User: What surface does this minibinder cover on its target, a Deinococcus gamma carbonic anhydrase family protein?

Target: MPFYELAGEKPRIAKSAWIAPSADVIGKVIVHDRASVWFGAVLRGDVESLTIGEGSNVQDGAVLHSDPGFPCVLHQNVTVGHRAIIHGATLHEGSLVGMGAIMLNGSSLGKGAMLAAGALLREGQHVEDGMLAVGVPAKVIKVAPSAQNAARYQENARRYQDTCVKLDEVPEP

Starting binder: GERVFVVPILKDDPYLDNTDLADAFAYLDRQGFDLSDGSPENIERIEREVEAYLIRLRDRYRAASQ

This is the structural model for those sequences.
Amino acid sequence: MPFYELAGEKPRIAKSAWIAPSADVIGKVIVHDRASVWFGAVLRGDVESLTIGEGSNVQDGAVLHSDPGFPCVLHQNVTVGHRAIIHGATLHEGSLVGMGAIMLNGSSLGKGAMLAAGALLREGQHVEDGMLAVGVPAKVIKVAPSAQNAARYQENARRYQDTCVKLDEVPEP
Amino acid sequence: GERVFVVPILKDDPYLDNTDLADAFAYLDRQGFDLSDGSPENIERIEREVEAYLIRLRDRYRAASQ
């Protein structure tokens, strides 16, 4: 079971959300409807709250945490890629963080904005709606048109909810 | 003027999405392409390279689905 109460604070998980069994979800965490949290992800809500908006996905091995004054907020239909680190940052509707990317305290992605794989978004840096930030440190570029990503993970989460069963023994050959 | 890269292959493609787009630009950055150079020649070159990257990826997805 991936849920931990800490100092009287329990995660609040919407009925339609899917949380992988190997995730760790601690304390002041809210996961909204149709959101998903994938294998090995760590959502540690022991300092400021962490909010996972409706339809958002937090992929395998990602880490969400915060410092005082910097809650972590994902709005609707946000994608957080494999092993990304979201630390005290805000991700607006439809935004995307590429695998292995890092967002530091007070940074933000505007609506539909993107942070490329492996990029580092510095403290307080904002990526404007629909733009893409690339590199270490991230520099902003414009790209058109964009596509949708969160719907695929919403469908995949339903499939896992319905058919993924943890085995207790090594399966036979 | 602002640098705007146009990548039409993504529109309505059943395999490609914004993850692939972000990965393509990350790849070009690592390969030393100057994403900050707004000259028309550089923009066209970057657009061609991104499209080539995405076509290769799409073809791999198609092969894996058959």
């Amino acid at each position: 079971m991936p849920f931990y109460e800490l100092a009287g604070e329990k995660p609040r998980i919407a009925k339609s959300a899917w949380i992988a069994p190997s995730a760790d979800v601690i304390g002041k965490v809210i996961v909204h409807d149709r959101a998903s949290v994938w294998f090995g992800a760590v959502l540690r809500g022991d300092v400021e709250s962490l909010t996972i908006g409706e339809g958002s996905n937090v992929q395998d091995g990602a880490v969400l945490h915060s410092d005082p004054g910097f809650p972590c907020v994902l709005h609707q239909n946000v994608t957080v890629g494999h092993r990304a680190i979201i630390h005290g940052a805000t991700l607006h509707e439809g935004s995307l963080v590429g695998m292995g990317a890092i967002m530091l305290n007070g940074s933000s992605l505007g609506k539909g904005a993107m942070l490329a794989a492996g990029a580092l978004l510095r403290e307080g840096q904002h990526v404007e709606d629909g733009m893409l930030a690339v590199g270490v440190p991230a520099k902003v570029i414009k790209v058109a048109p964009s596509a949708q990503n969160a719907a695929r993970y919403q469908e995949n989460a339903r499939r896992y909810q319905d058919t993924c069963v943890k085995l207790d023994e090594v399966p036979e050959p | 003027g602002e640098r705007v890269f146009v990548v039409p292959i993504l529109k309505d493609d059943p395999y490609l999405d914004n993850t692939d787009l972000a990965d393509a630009f990350a790849y070009l950055d690592r390969q030393g392409f100057d994403l900050s150079d707004g000259s028309p020649e550089n923009i066209e070159r970057i657009e061609r390279e991104v499209e080539a990257y995405l076509i290769r990826l799409r073809d791999r997805y198609r092969a894996a689905s058959q």

Advisor: It covers a largely hydrophobic patch including target M114, L132, V134 and I141, plus the stretch from K142 to R152. All structures and binding effects here, however plausible, are computed rather than measured.

User: Call the best design so far the parent. Step one swaps binder R to H at position 3 and T to F at position 19. R3 makes a backbone hydrogen bond with target K142, and T19 hydrogen-bonds to N149. How does binding compare?

Advisor: It is predicted to be better, so both swaps stay. H3 only grazes K142, while F19 lies against target Q59, T79, G81, L96 and G98. Burying that ring may help, though neither swap is tested alone.

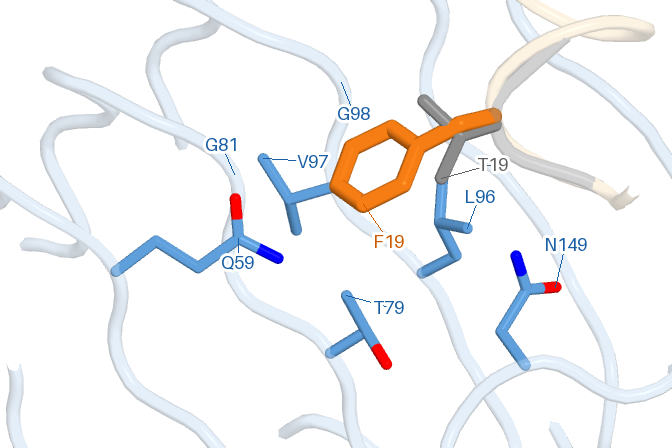
T to F at position 19 near target Q59, T79 and L96, with the old side chain gray, the new orange and the target blue. Dashes in these pictures mark polar contacts in a single prediction; only those that persist from model to model count as bonds in the text.

User: Next come F to L at position 5 and F to L at position 25. Both rings touch target I141, and F25 also meets L132 and V143. Would binding remain the same?

Advisor: No, it is expected to fall sharply, with no reliable placement of the binder. Leucine may be too small to replace one or both rings.

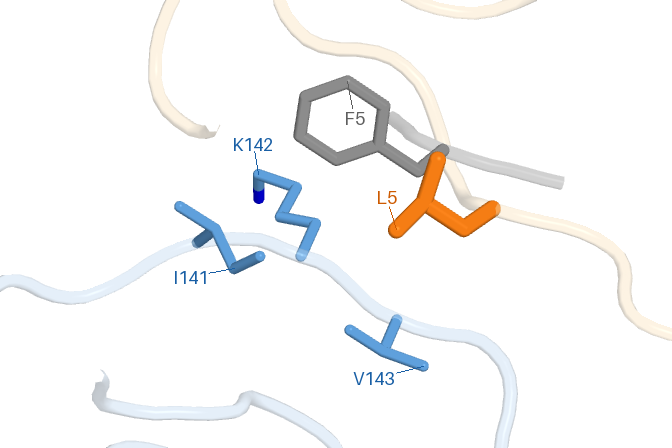
F to L at position 5, beside target I141, K142 and V143.

User: Take F to I at position 5, by target I141, with L to Y at position 16, a loop residue skimming R152. Does binding improve?

Advisor: No, predicted binding declines steeply, and the binder's position is uncertain. Losing the F5 ring could matter, but so could the bulky tyrosine.

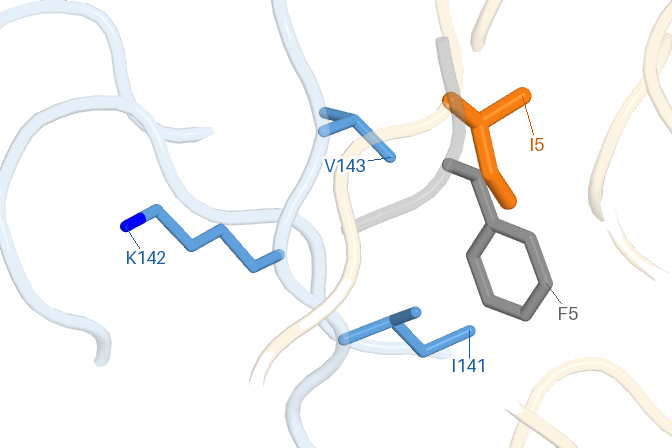
F to I at position 5, beside target I141, K142 and V143.

User: Binder V7 makes a backbone hydrogen bond with target A144. Does V to S at position 7 damage the interface?

Advisor: Yes, modelled binding suffers badly, and no dependable pose emerges. Serine can make the same bond, so the contacts don't explain it. Perhaps branched valine keeps this loop extended.

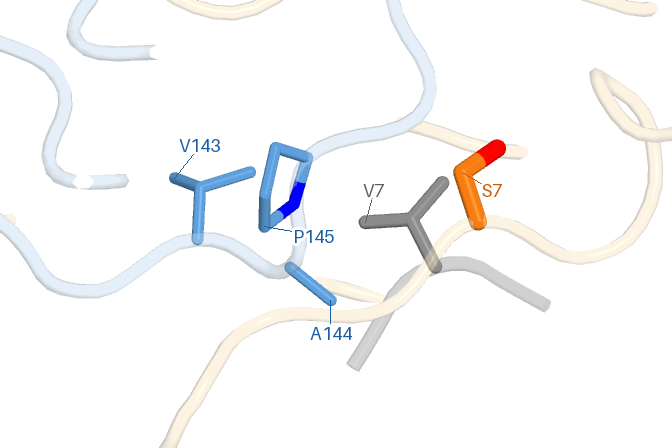
V to S at position 7, near target V143, A144 and P145.

User: L21 rests on target M114 and V143, and L35 on V134 and I141. Which way do L to I at position 21 and L to K at position 35 push binding?

Advisor: Far downward in the prediction, with no clear docking. Isoleucine suits helices less well, and lysine brings charge to a greasy patch; either could be responsible.

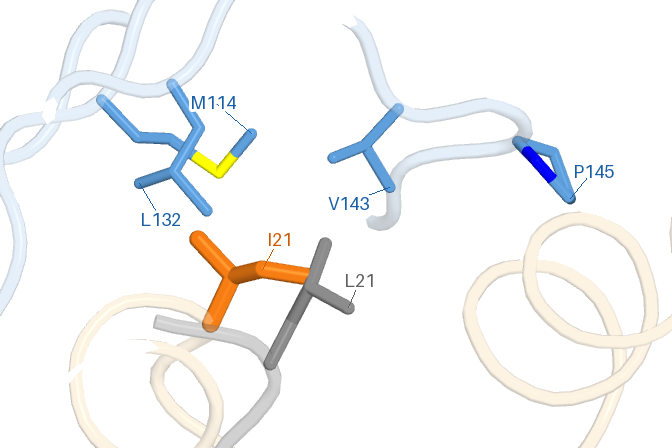
L to I at position 21, overlaid on the parent's pose, near target M114 and V143.

User: Would N to M at position 18 with L to H at position 21 bind better or worse? Both old residues touch target M114, and N18 hydrogen-bonds to A147 and N149.

Advisor: Much worse, by prediction, and without a trustworthy pose. Methionine lacks the hydrogen-bonding amide, and histidine is more polar than the patch probably suits.

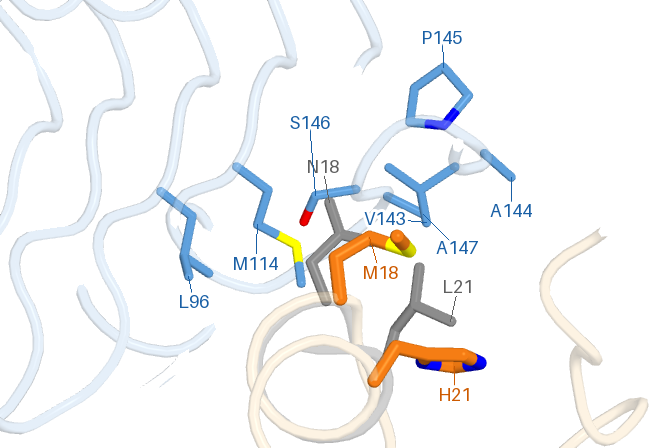
N to M at position 18 and L to H at position 21, near target M114, V143 and A147.

User: V4 lies against target K142 and V143, while D23 brushes M99 and A117. After V to T at position 4 and D to T at position 23, how does binding compare?

Advisor: It is predicted to be far better, making this the parent. Both threonines keep the old contacts, which therefore explain little. Elsewhere, binder P14 gains a backbone hydrogen bond to target R152, and F19 leaves G98. Removing a charge beside hydrophobic M99 may contribute.

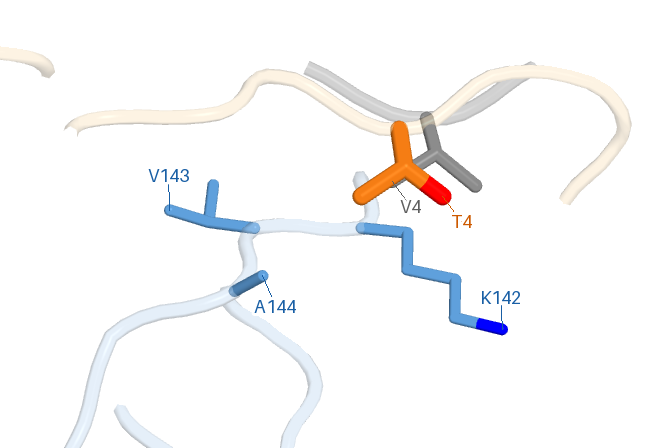
V to T at position 4, beside target K142, V143 and A144.

User: F5 sits on target I141, and F19 now on G81, L96 and M99. With F to L at position 5 and F to W at position 19, would binding stay the same?

Advisor: No, it is expected to decrease. W19 spreads further, reaching target H82 among others, while L5 keeps its backbone bonds but loses I141. That loss may outweigh the wider contact, or tryptophan may fit poorly.

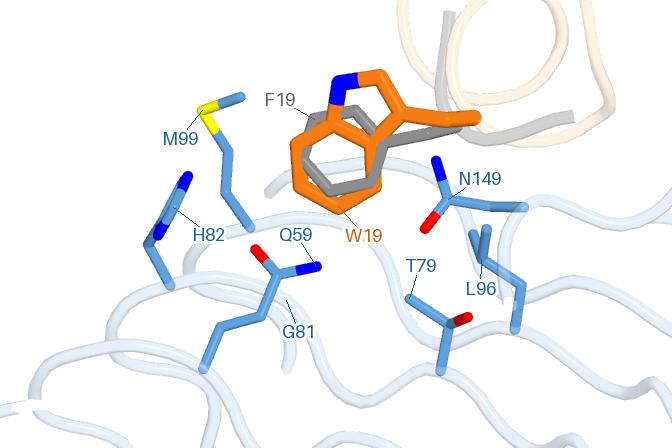
F to W at position 19, among target Q59, H82, L96 and M99.

User: H3 grazes target K142, and T23 grazes M99 and A117. Do H to Q at position 3 and T to H at position 23 improve binding?

Advisor: No, computed binding drops heavily. Q3 makes a backbone bond with K142 and H23 leans on M99, but binder T4 loses V143 and P14 loses R152. The larger residue at 23 may shift the binder.

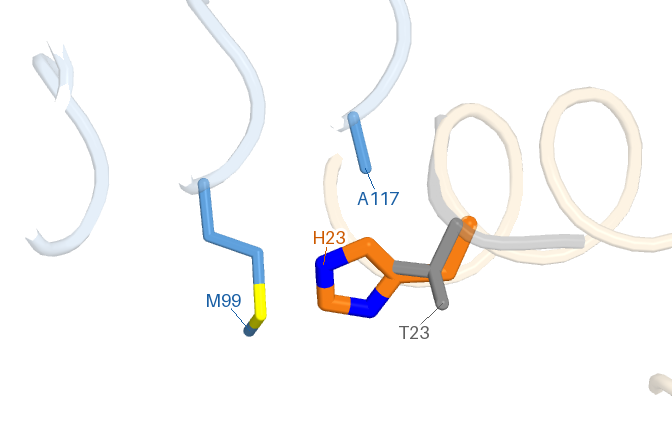
T to H at position 23, beside target M99 and A117.

User: D17 forms a salt bridge with target R152, and L21 contacts M114 and V143. Do D to E at position 17 and L to W at position 21 damage the interface?

Advisor: Yes, predicted binding suffers greatly, leaving no credible pose. Glutamate keeps the charge but may overreach, and tryptophan may crowd leucine's place.

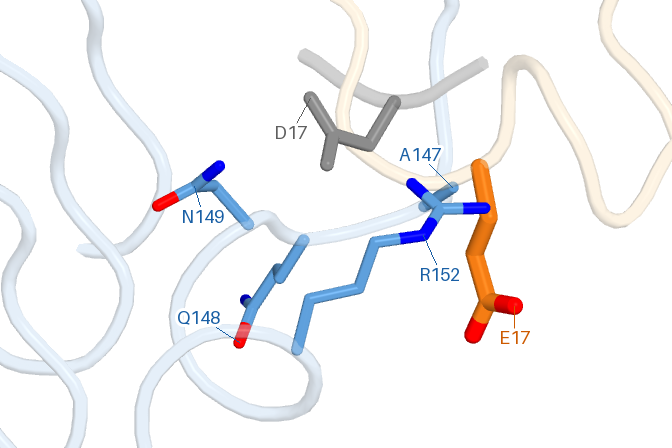
D to E at position 17, overlaid on the parent's pose, near target N149 and R152.

User: A22 makes a backbone bond with target A117, and F25 covers L132, I141 and V143. Where do A to V at position 22 and F to Q at position 25 push binding?

Advisor: Steeply downward in the model, with the pose unresolved. Valine may obstruct the close backbone approach, while glutamine replaces hydrophobic packing with a polar group.

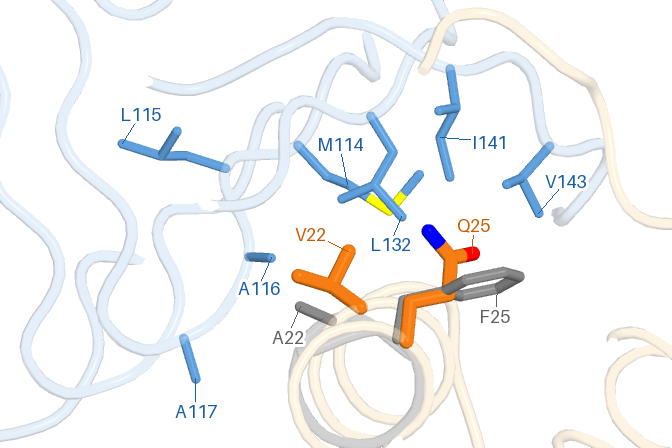
A to V at position 22 and F to Q at position 25, overlaid on the parent's pose, near target A117, L132 and I141.

User: Is binding better or worse with F to K at position 5 and F to Y at position 25, the rings flanking target I141?

Advisor: Far worse, as predicted. Y25 keeps phenylalanine's contacts, but K5 holds no lasting contact and binder L21 loses V143. This points toward position 5, though burying tyrosine's hydroxyl could also be costly.

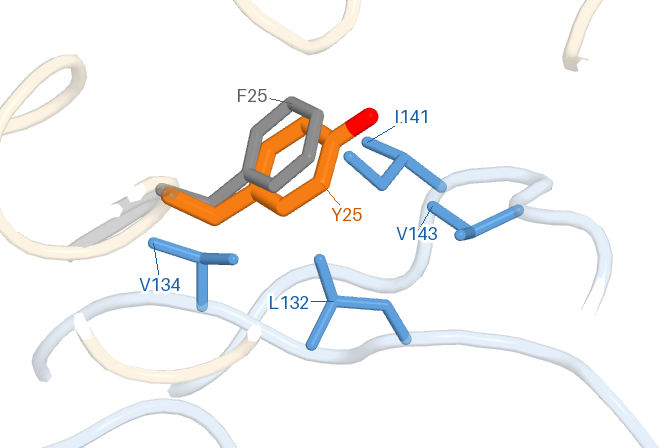
F to Y at position 25, among target L132, V134, I141 and V143.

User: T23 skims target M99 and A117, and A26 rests on A117. How does binding compare after T to W at position 23 and A to Y at position 26?

Advisor: It is predicted to be much worse. W23 presses on M99 and A117, and Y26 on A117. No new partner appears, and the rings may be too bulky for this gap.

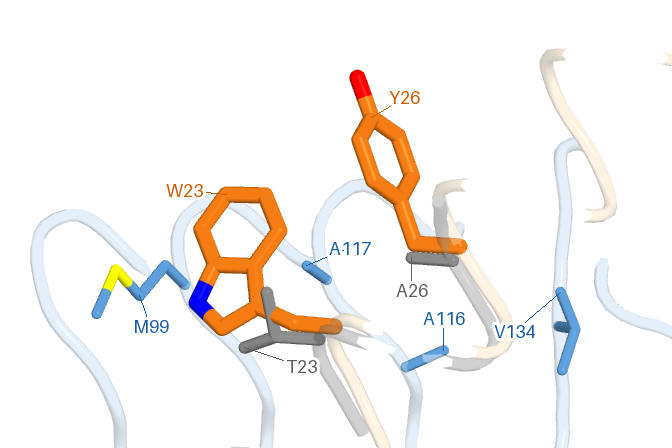
T to W at position 23 and A to Y at position 26, near target M99 and A117.

User: D29 touches target V134. If D to Y at position 29 were the only swap, would binding remain the same?

Advisor: No, it is expected to increase, and this becomes the parent. Y29 lies along V134 and G135 and hydrogen-bonds to the V136 backbone. The ring likely suits this nonpolar surface better than a charge does.

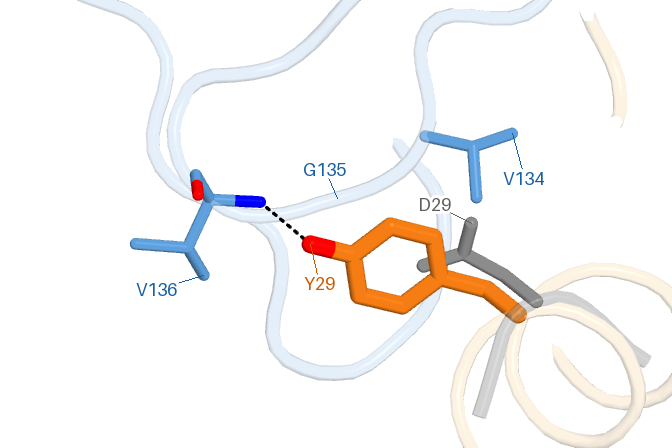
D to Y at position 29, beside target V134, G135 and V136.

User: D17 contacts target A147 and N149 and pairs with R152. Does D to N at position 17 improve binding?

Advisor: No, modelled binding declines. N17 still hydrogen-bonds to N149, but the salt bridge goes, as do the backbone bonds from binder N18 to A147 and A22 to A117. With shape nearly unchanged, charge probably matters.

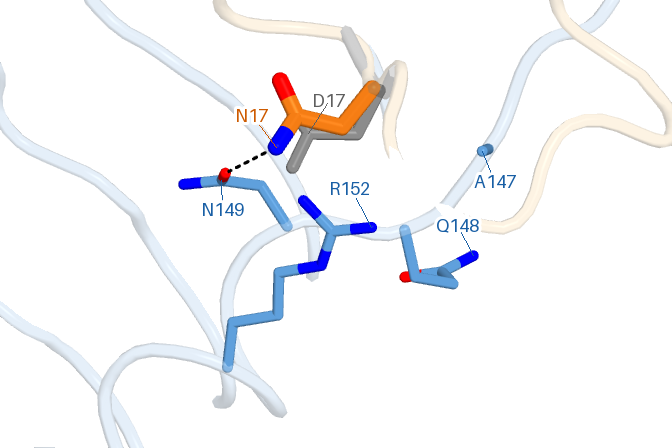
D to N at position 17, near target A147, N149 and R152.

User: Binder K11 and S36 have no stable target contacts. Do K to D at position 11 and S to D at position 36 damage the interface?

Advisor: Yes, predicted binding suffers. D11 meets target S146 and hydrogen-bonds to A147, and D36 forms a salt bridge with K139. However, binder N18 loses L96 and its backbone bond with A147, and L21 loses V143. The new contacts may come at the expense of central ones.

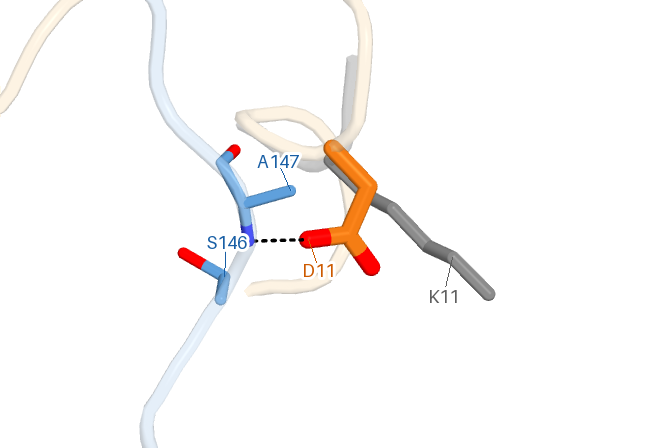
K to D at position 11, beside target S146 and A147.

User: Which design comes out best?

Advisor: The one carrying H3, T4, F19, T23 and Y29, with a confidently modelled interface and far better predicted binding than the start.

Its sequence: GEHTFVVPILKDDPYLDNFDLATAFAYLYRQGFDLSDGSPENIERIEREVEAYLIRLRDRYRAASQ

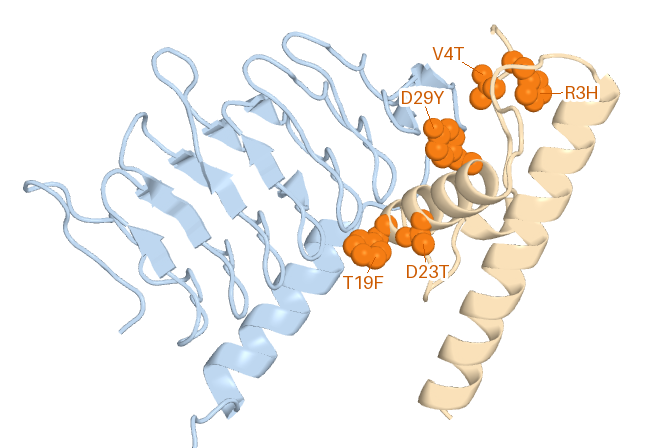
The final complex, with the target pale blue, the binder pale orange and the changed side chains as orange spheres.

User: What does this target want from a binder?

Advisor: The predictions favor hydrophobic binder residues, F5, L21, F25 and L35, over target M114, L132, V134, I141 and V143, with F19 on L96 and M99. They favor small residues at 22, 23 and 26 facing A117, and the amide of N18 near A147. Most of that rests on paired swaps. Single swaps support valine at 7, aspartate at 17 opposite R152, and tyrosine at 29 reaching V136.

They argue against shrinking the rings, putting polar groups on the hydrophobic patch, adding bulk near A117, and gaining peripheral contacts while central ones slip.